Student: The target is a DUF1844 domain-containing protein from the PVC group, with the sequence MPEASFSFFVTTLAMQATIALGDVPEPQTNKSQENLPQAKFIVDTLGMLQEKTKGNLTQEEAALIEGVLYELRMSYVQKTGGKK
The starting nanobody, numbered sequentially, is QVQLVESGGGSVQAGGSLRLSCAASGTTSSIHIIGWFRQAPGKEREGVAALEWKKGSTYYADSVKGRFTVSLDNAKNTVYLQMNSLKPEDTALYYCAALPLIREGGRVRFAKFYWGQGTQVTVSA

In silico complex, binder last:
Amino acid sequence: MPEASFSFFVTTLAMQATIALGDVPEPQTNKSQENLPQAKFIVDTLGMLQEKTKGNLTQEEAALIEGVLYELRMSYVQKTGGKK
Amino acid sequence: QVQLVESGGGSVQAGGSLRLSCAASGTTSSIHIIGWFRQAPGKEREGVAALEWKKGSTYYADSVKGRFTVSLDNAKNTVYLQMNSLKPEDTALYYCAALPLIREGGRVRFAKFYWGQGTQVTVSA
Repeated sequence: MPEASFSFFVTTLAMQATIALGDVPEPQTNKSQENLPQAKFIVDTLGMLQEKTKGNLTQEEAALIEGVLYELRMSYVQKTGGKK
Repeated sequence: QVQLVESGGGSVQAGGSLRLSCAASGTTSSIHIIGWFRQAPGKEREGVAALEWKKGSTYYADSVKGRFTVSLDNAKNTVYLQMNSLKPEDTALYYCAALPLIREGGRVRFAKFYWGQGTQVTVSA
């Protein structure tokens, strides 16, 4: 039984960021549920984790964090009107 | 593109069991991780359990370890959450979520979460 894993941790953070970005299918149809400062903090944290773990991840772990960072950063830029 | 449909929610007394289902369709071969999240009234959405689609590895929040089991039926592209020993604090709207990894020429291009509509679980004292 796995206790903790890089994949689970990254997935958990990515989901928290997705929620903070308001990118859920039906976020109760309320834009006020966005928390862009929190989203940025989580995205920056994932970026730091990617850098700190470079060279020490399995192929699947590296693919996961790379893919979630790409998507989250694109969404953040879109939510801020291209300014950050 | 992945579509997710949850089912199996309902009401049960504390100590009871329920089994949730999440039927996945679309580009299911690209799914890397799929799992269950929940949102209780007045609380933030939290992760409950997750499964790596290909490897079958499973992960659980501490609050549900030993009580909940996530599993995958590959033939039906359906993920289950077996919930045993339910407590009133497990009352929440339960969401299925999938994280596909989109690749181009063997290289990961992006990963995006897809969510279901949710299914209500209510546990009475």

Tutor: Every structure and outcome here is a model's prediction about the interface, not a laboratory measurement.

Student: True or false: compared with the starting design, Y59->S + V108->M changes predicted binding very little.

Tutor: True. In CDR2, serine keeps tyrosine's contact with target F8 but loses target S5. In CDR3, methionine meets target A63 just as valine does. The pose shifts, and the starting design remains the running best.

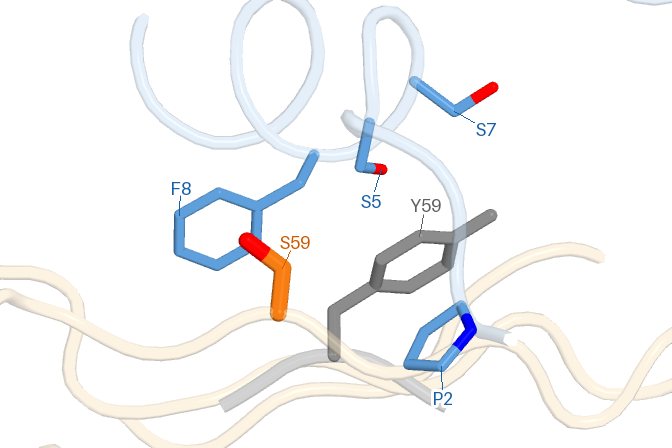
Y59->S near target S5, S7 and F8, with the old side chain gray, the new one orange and target residues blue. In every panel, a dashed line is a polar contact in that particular model; the text goes by what most predictions agree on, which may be fewer bonds.

Student: Is T28->I + H32->Y + R103->Y a predicted upgrade over the running best?

Tutor: No, it's a sideways move. In CDR1, H32 rests against target E60 and L64, while tyrosine gives up E60 and hydrogen-bonds to target S7. Binder position 28 makes no lasting contact either way, and 103 loses its faint touch on target A63.

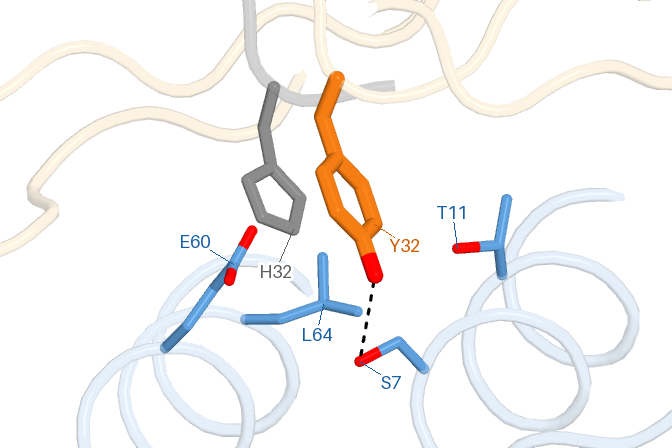
H32->Y with target S7, T11, E60 and L64.

Student: What happens to predicted affinity with H32->Y + I33->A + F110->K?

Tutor: It holds steady. Y32 again bonds to target S7, but the small alanine gives up isoleucine's packing against target S7 and T11. In CDR3, lysine trades phenylalanine's contact with target Y70 for target E71. Gains and losses may cancel.

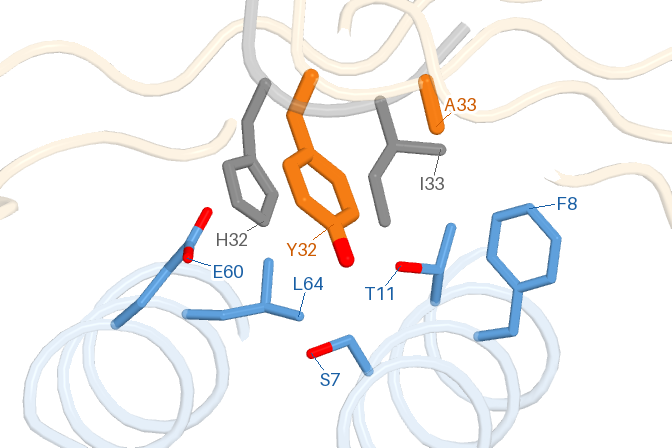
H32->Y + I33->A with target S7, F8, T11, E60 and L64.

Student: True or false: F110->Q + K112->H leaves modelled binding much the same.

Tutor: True. The old side chains lie against target Y70 and E71 respectively, and both new ones only graze E71. The backbone of binder A111 gains a hydrogen bond to E71, which may compensate.

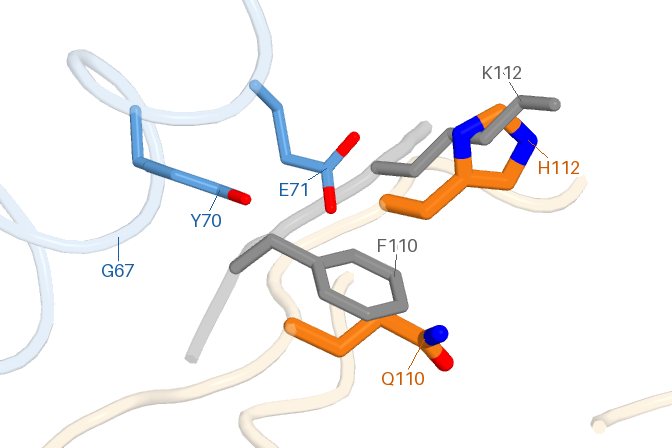
F110->Q + K112->H with target G67, Y70 and E71.

Student: Is H32->Y alone an upgrade?

Tutor: No, it's predicted to be level. Tyrosine bonds to target S7, but the pose shifts and it loses histidine's contacts with target E60 and L64. The new bond seems to replace contacts rather than add to them.

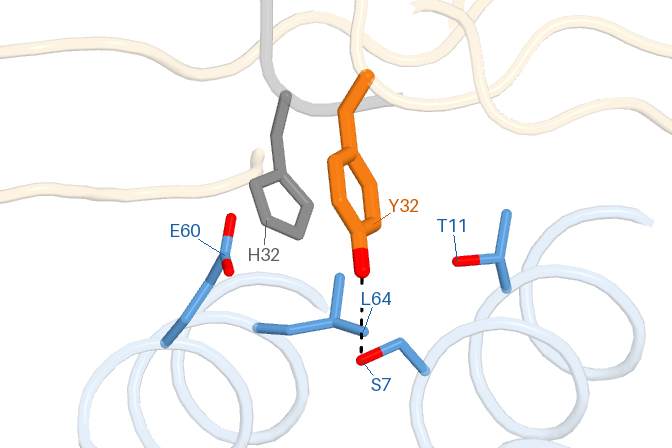
H32->Y with target S7, T11, E60 and L64.

Student: How does affinity respond to F113->Y?

Tutor: It's predicted to fall. F113, in CDR3, sits against target T11, A14 and M15, and the mutant has no reliable pose. I can only infer that an added hydroxyl fits poorly in this largely nonpolar patch.

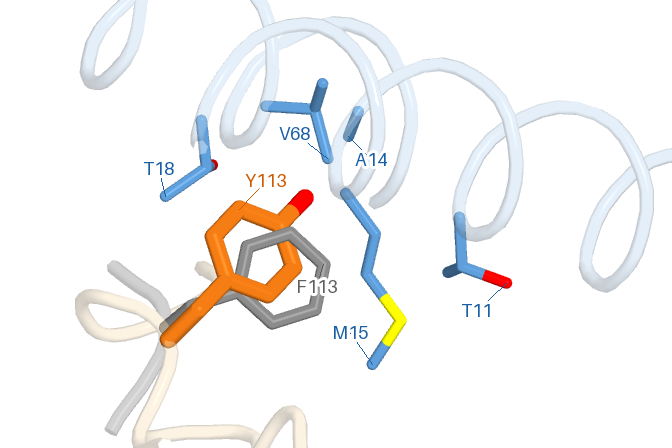
F113->Y with target T11, A14, M15, T18 and V68.

Student: True or false: F110->Y makes little difference to predicted binding.

Tutor: True. The ring moves from target Y70 to A63 and L64, while binder H32 and L101 lose L64. Framework R45 gains a salt bridge with target E26, so contacts are reshuffled without a net gain.

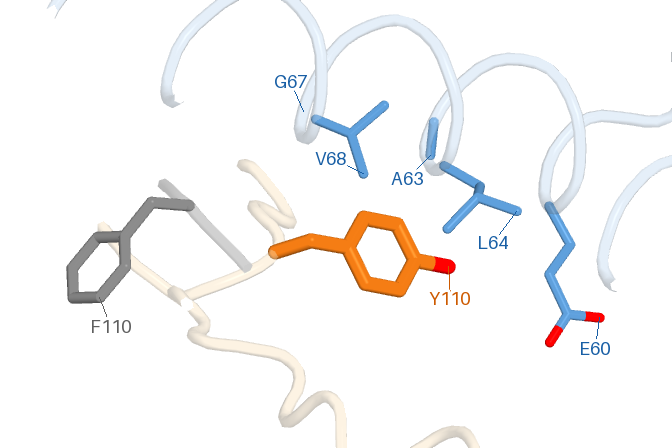
F110->Y with target A63, L64 and G67, the old binder overlaid on the new pose.

Student: Does K112->Y improve on the running best?

Tutor: No, it's a predicted downgrade. K112 lies against target E71, and with tyrosine the binder cannot be placed with confidence. A bulky, neutral ring may suit that acidic neighbor poorly, though that is a guess.

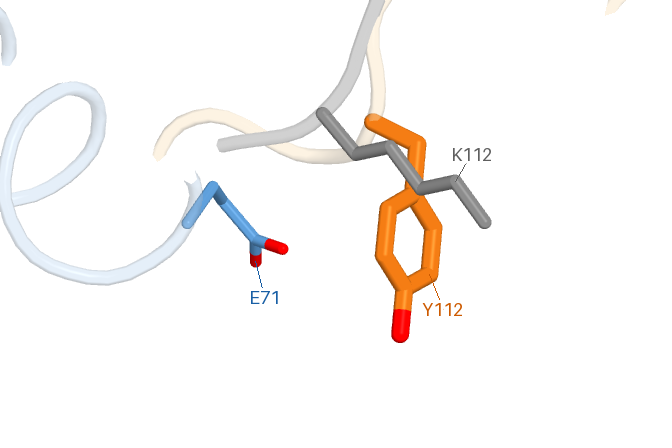
K112->Y with target E71.

Student: What does Y59->Q do to affinity?

Tutor: Predicted affinity is about unchanged. Like serine, glutamine keeps target F8 and loses target S5, so tyrosine seems dispensable here.

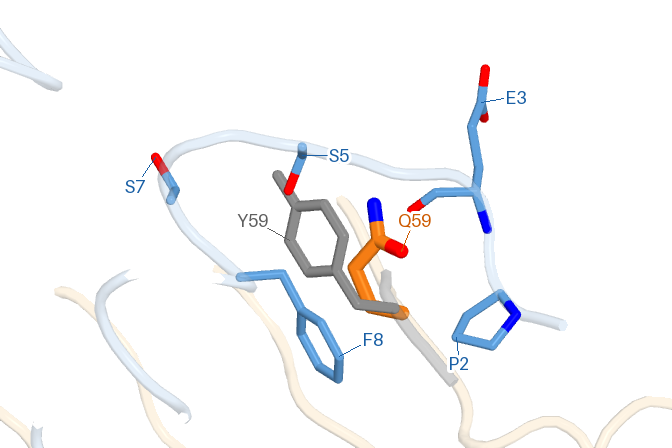
Y59->Q with target S5, S7 and F8.

Student: True or false: W53->R + F110->S + K112->R hardly alters computed binding.

Tutor: True. Serine leaves target Y70 and hydrogen-bonds to target E71, while arginine preserves lysine's charge and its contact with E71. Position 53, in CDR2, has no persistent contact before or after.

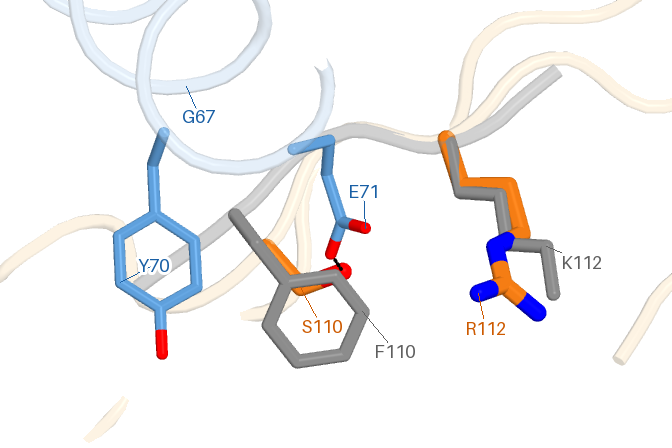
F110->S + K112->R with target G67, Y70 and E71.

Student: Is R103->Y by itself an upgrade?

Tutor: No, the prediction is a sideways move. Both side chains only brush target A63, so this CDR3 position probably contributes little.

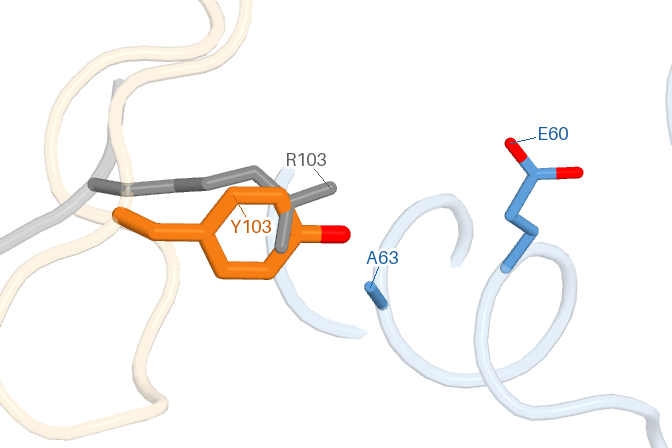
R103->Y with target E60 and A63.

Student: Where does affinity go with H32->Y + I33->A + R103->F?

Tutor: It's expected to stay level. The pose shifts, and Y32 leaves target E60 and L64 for S7 and T11, the residues I33 covers in the running best. It also hydrogen-bonds to the backbone of target F8. A33 meets F8, and F103 has no stable contact.

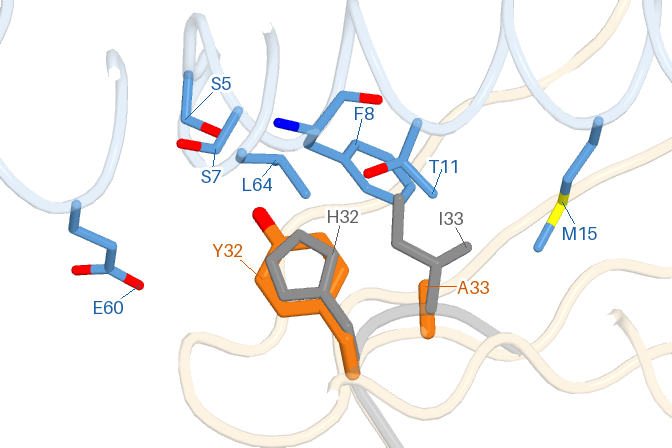
H32->Y + I33->A with target S7, F8, T11, E60 and L64, the old binder overlaid on the new pose.

Student: True or false: F110->H changes predicted binding very little.

Tutor: False; it improves, and this mutant becomes the running best. Histidine trades packing on target Y70 for packing and a hydrogen bond with target E71. A polar ring plausibly suits that carboxylate. Serine makes such a bond in an earlier combination without a gain, though, so the bond may not be the whole explanation.

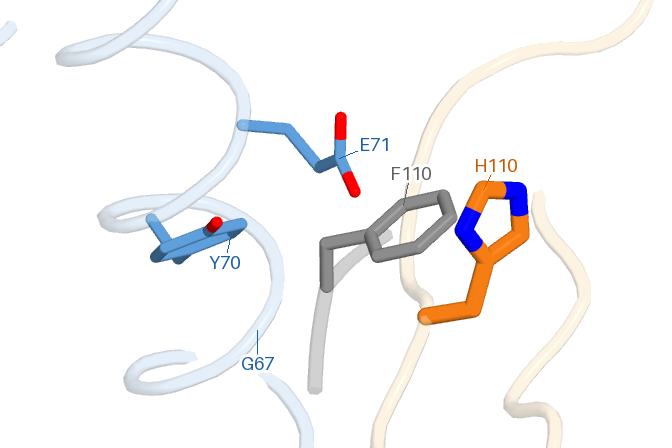
F110->H with target G67, Y70 and E71.

Student: Is Y59->I an upgrade on that?

Tutor: Yes, it's a predicted upgrade, and we keep it. Both residues contact target F8, but a branched hydrophobic side chain may fit that ring better than tyrosine, serine or glutamine. Elsewhere, binder E52 gains F8, H110 reaches target Y70, and A111 forms a backbone hydrogen bond with target G67.

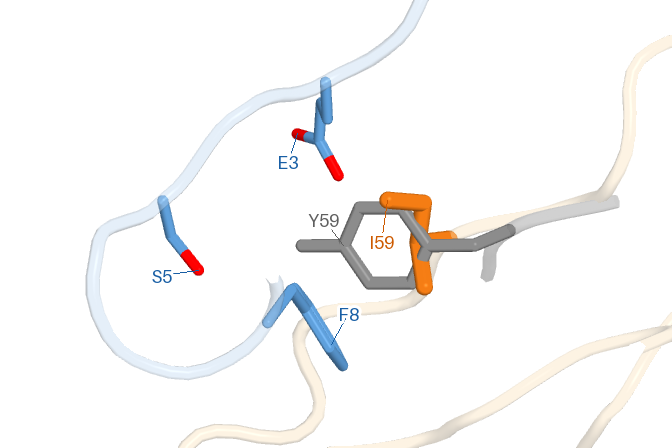
Y59->I with target E3, S5 and F8.

Student: What happens to affinity with K55->Y + F113->M?

Tutor: Predicted affinity falls sharply, and no trustworthy pose emerges. In the running best, F113 contacts target T11, A14, M15 and T18, while K55 in CDR2 has no regular partner. That makes the flexible methionine the likelier culprit, but the two mutations aren't separated.

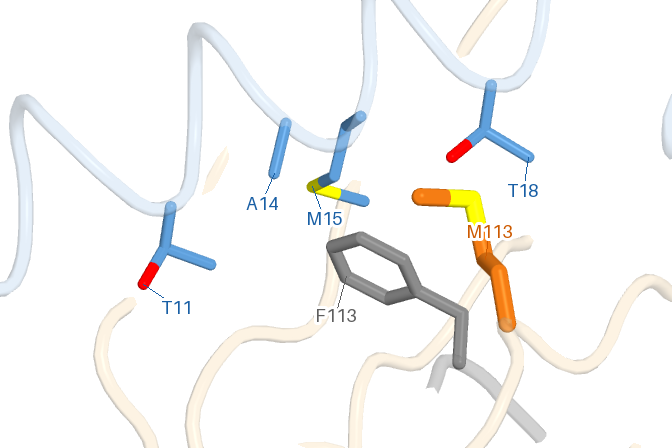
F113->M with target T11, A14, M15 and T18.

Student: True or false: H32->Y + H110->S + F113->I has little effect on modelled binding.

Tutor: False; it improves, giving a new running best. Y32 keeps histidine's current hydrogen bond to target S7 and contacts with E60 and L64, and adds packing against S7. S110 loses target Y70 and the bond to E71. I113 holds target A14, M15 and T18 but drops T11, while framework F37 and R45 gain target I19. No single mutation can take the credit, but position 113 evidently tolerates a branched hydrophobic residue here.

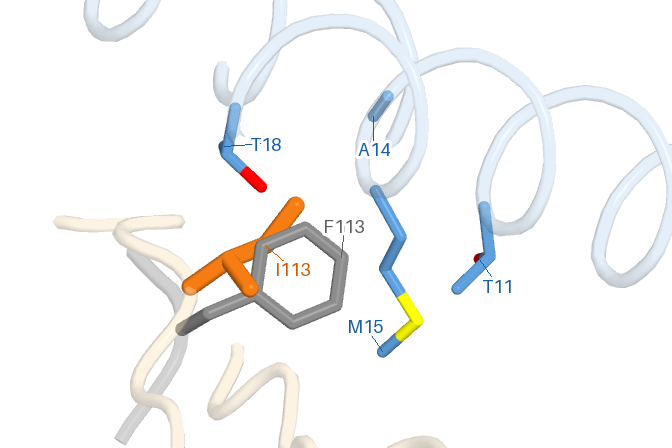
F113->I with target T11, A14, M15 and T18.

Student: Is P100->A + I113->F an upgrade?

Tutor: Yes, the prediction is better, and both mutations carry forward. The restored phenylalanine keeps isoleucine's contacts and also reaches target V68, E71 and L72, bridging two helical stretches. Binder K55 gains a salt bridge with target E60. Position 100 has no steady contact either way, but removing proline may let CDR3 settle differently, so either mutation could contribute.

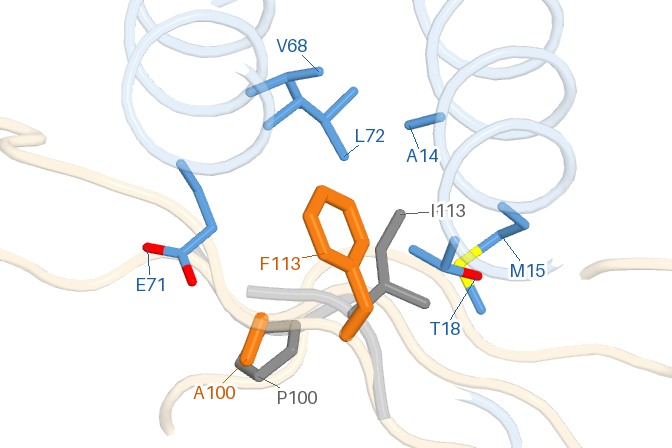
P100->A + I113->F with target A14, M15, T18, V68, E71 and L72.

Student: How does affinity change with T58->G + L99->I + R103->Y?

Tutor: It's predicted to rise, so this becomes the running best. In CDR3, L99 touches target T11 and L64, and isoleucine adds target M15 and V68. G58 loses threonine's slight contact with target F8, and Y103 only skims target A63. Fuller hydrophobic packing at 99 is a plausible cause, but it isn't tested alone.

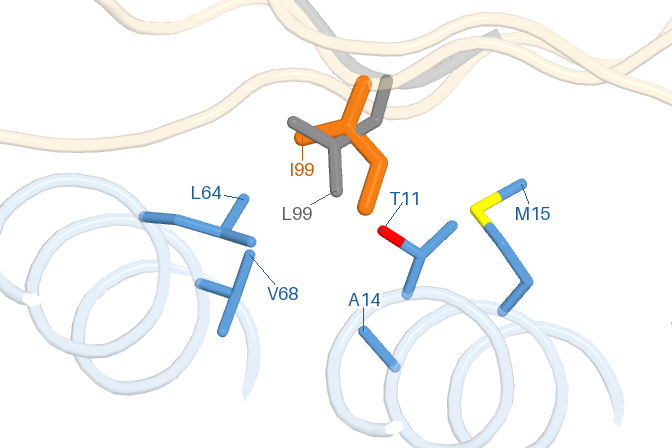
L99->I with target T11, A14, M15, L64 and V68.

Student: Which design is best overall?

Tutor: That last mutant, which has a confidently modelled interface and is predicted to bind far better than the start. It carries H32->Y + T58->G + Y59->I + L99->I + P100->A + R103->Y + F110->S, and its sequence is QVQLVESGGGSVQAGGSLRLSCAASGTTSSIYIIGWFRQAPGKEREGVAALEWKKGSGIYADSVKGRFTVSLDNAKNTVYLQMNSLKPEDTALYYCAAIALIYEGGRVRSAKFYWGQGTQVTVSA

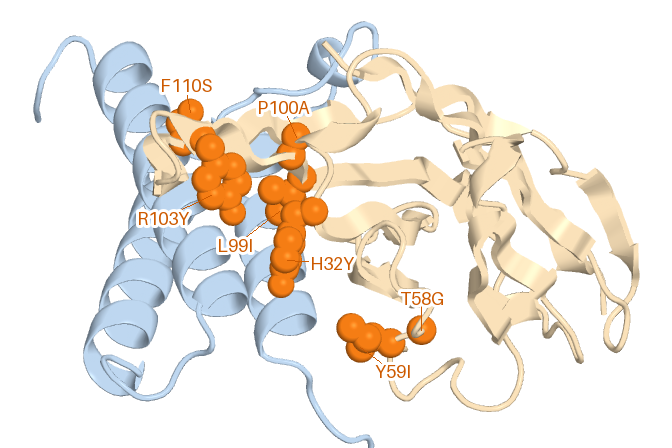
The final complex, with the target pale blue, the binder pale orange and side chains that differ from the start as orange spheres.

Student: What does this target want from a binder?

Tutor: The predictions favor a hydrophobic center in CDR3. Binder F113 and I99 cover the helical surface around target A14, M15, L64 and V68, supported by framework F37 and W115 on M15. Isoleucine at binder position 59 suits target F8.

Around that center, they favor matched polar partners. Binder Y32 hydrogen-bonds to target S7, and the backbone of A111 to target G67. Binder K55, R107 and K112 form salt bridges with target E60, E66 and E71 respectively. Position 110 accepts many side chains, with histidine the only one that helps in isolation.

They argue against tyrosine at binder positions 112 and 113, and against K55->Y together with F113->M.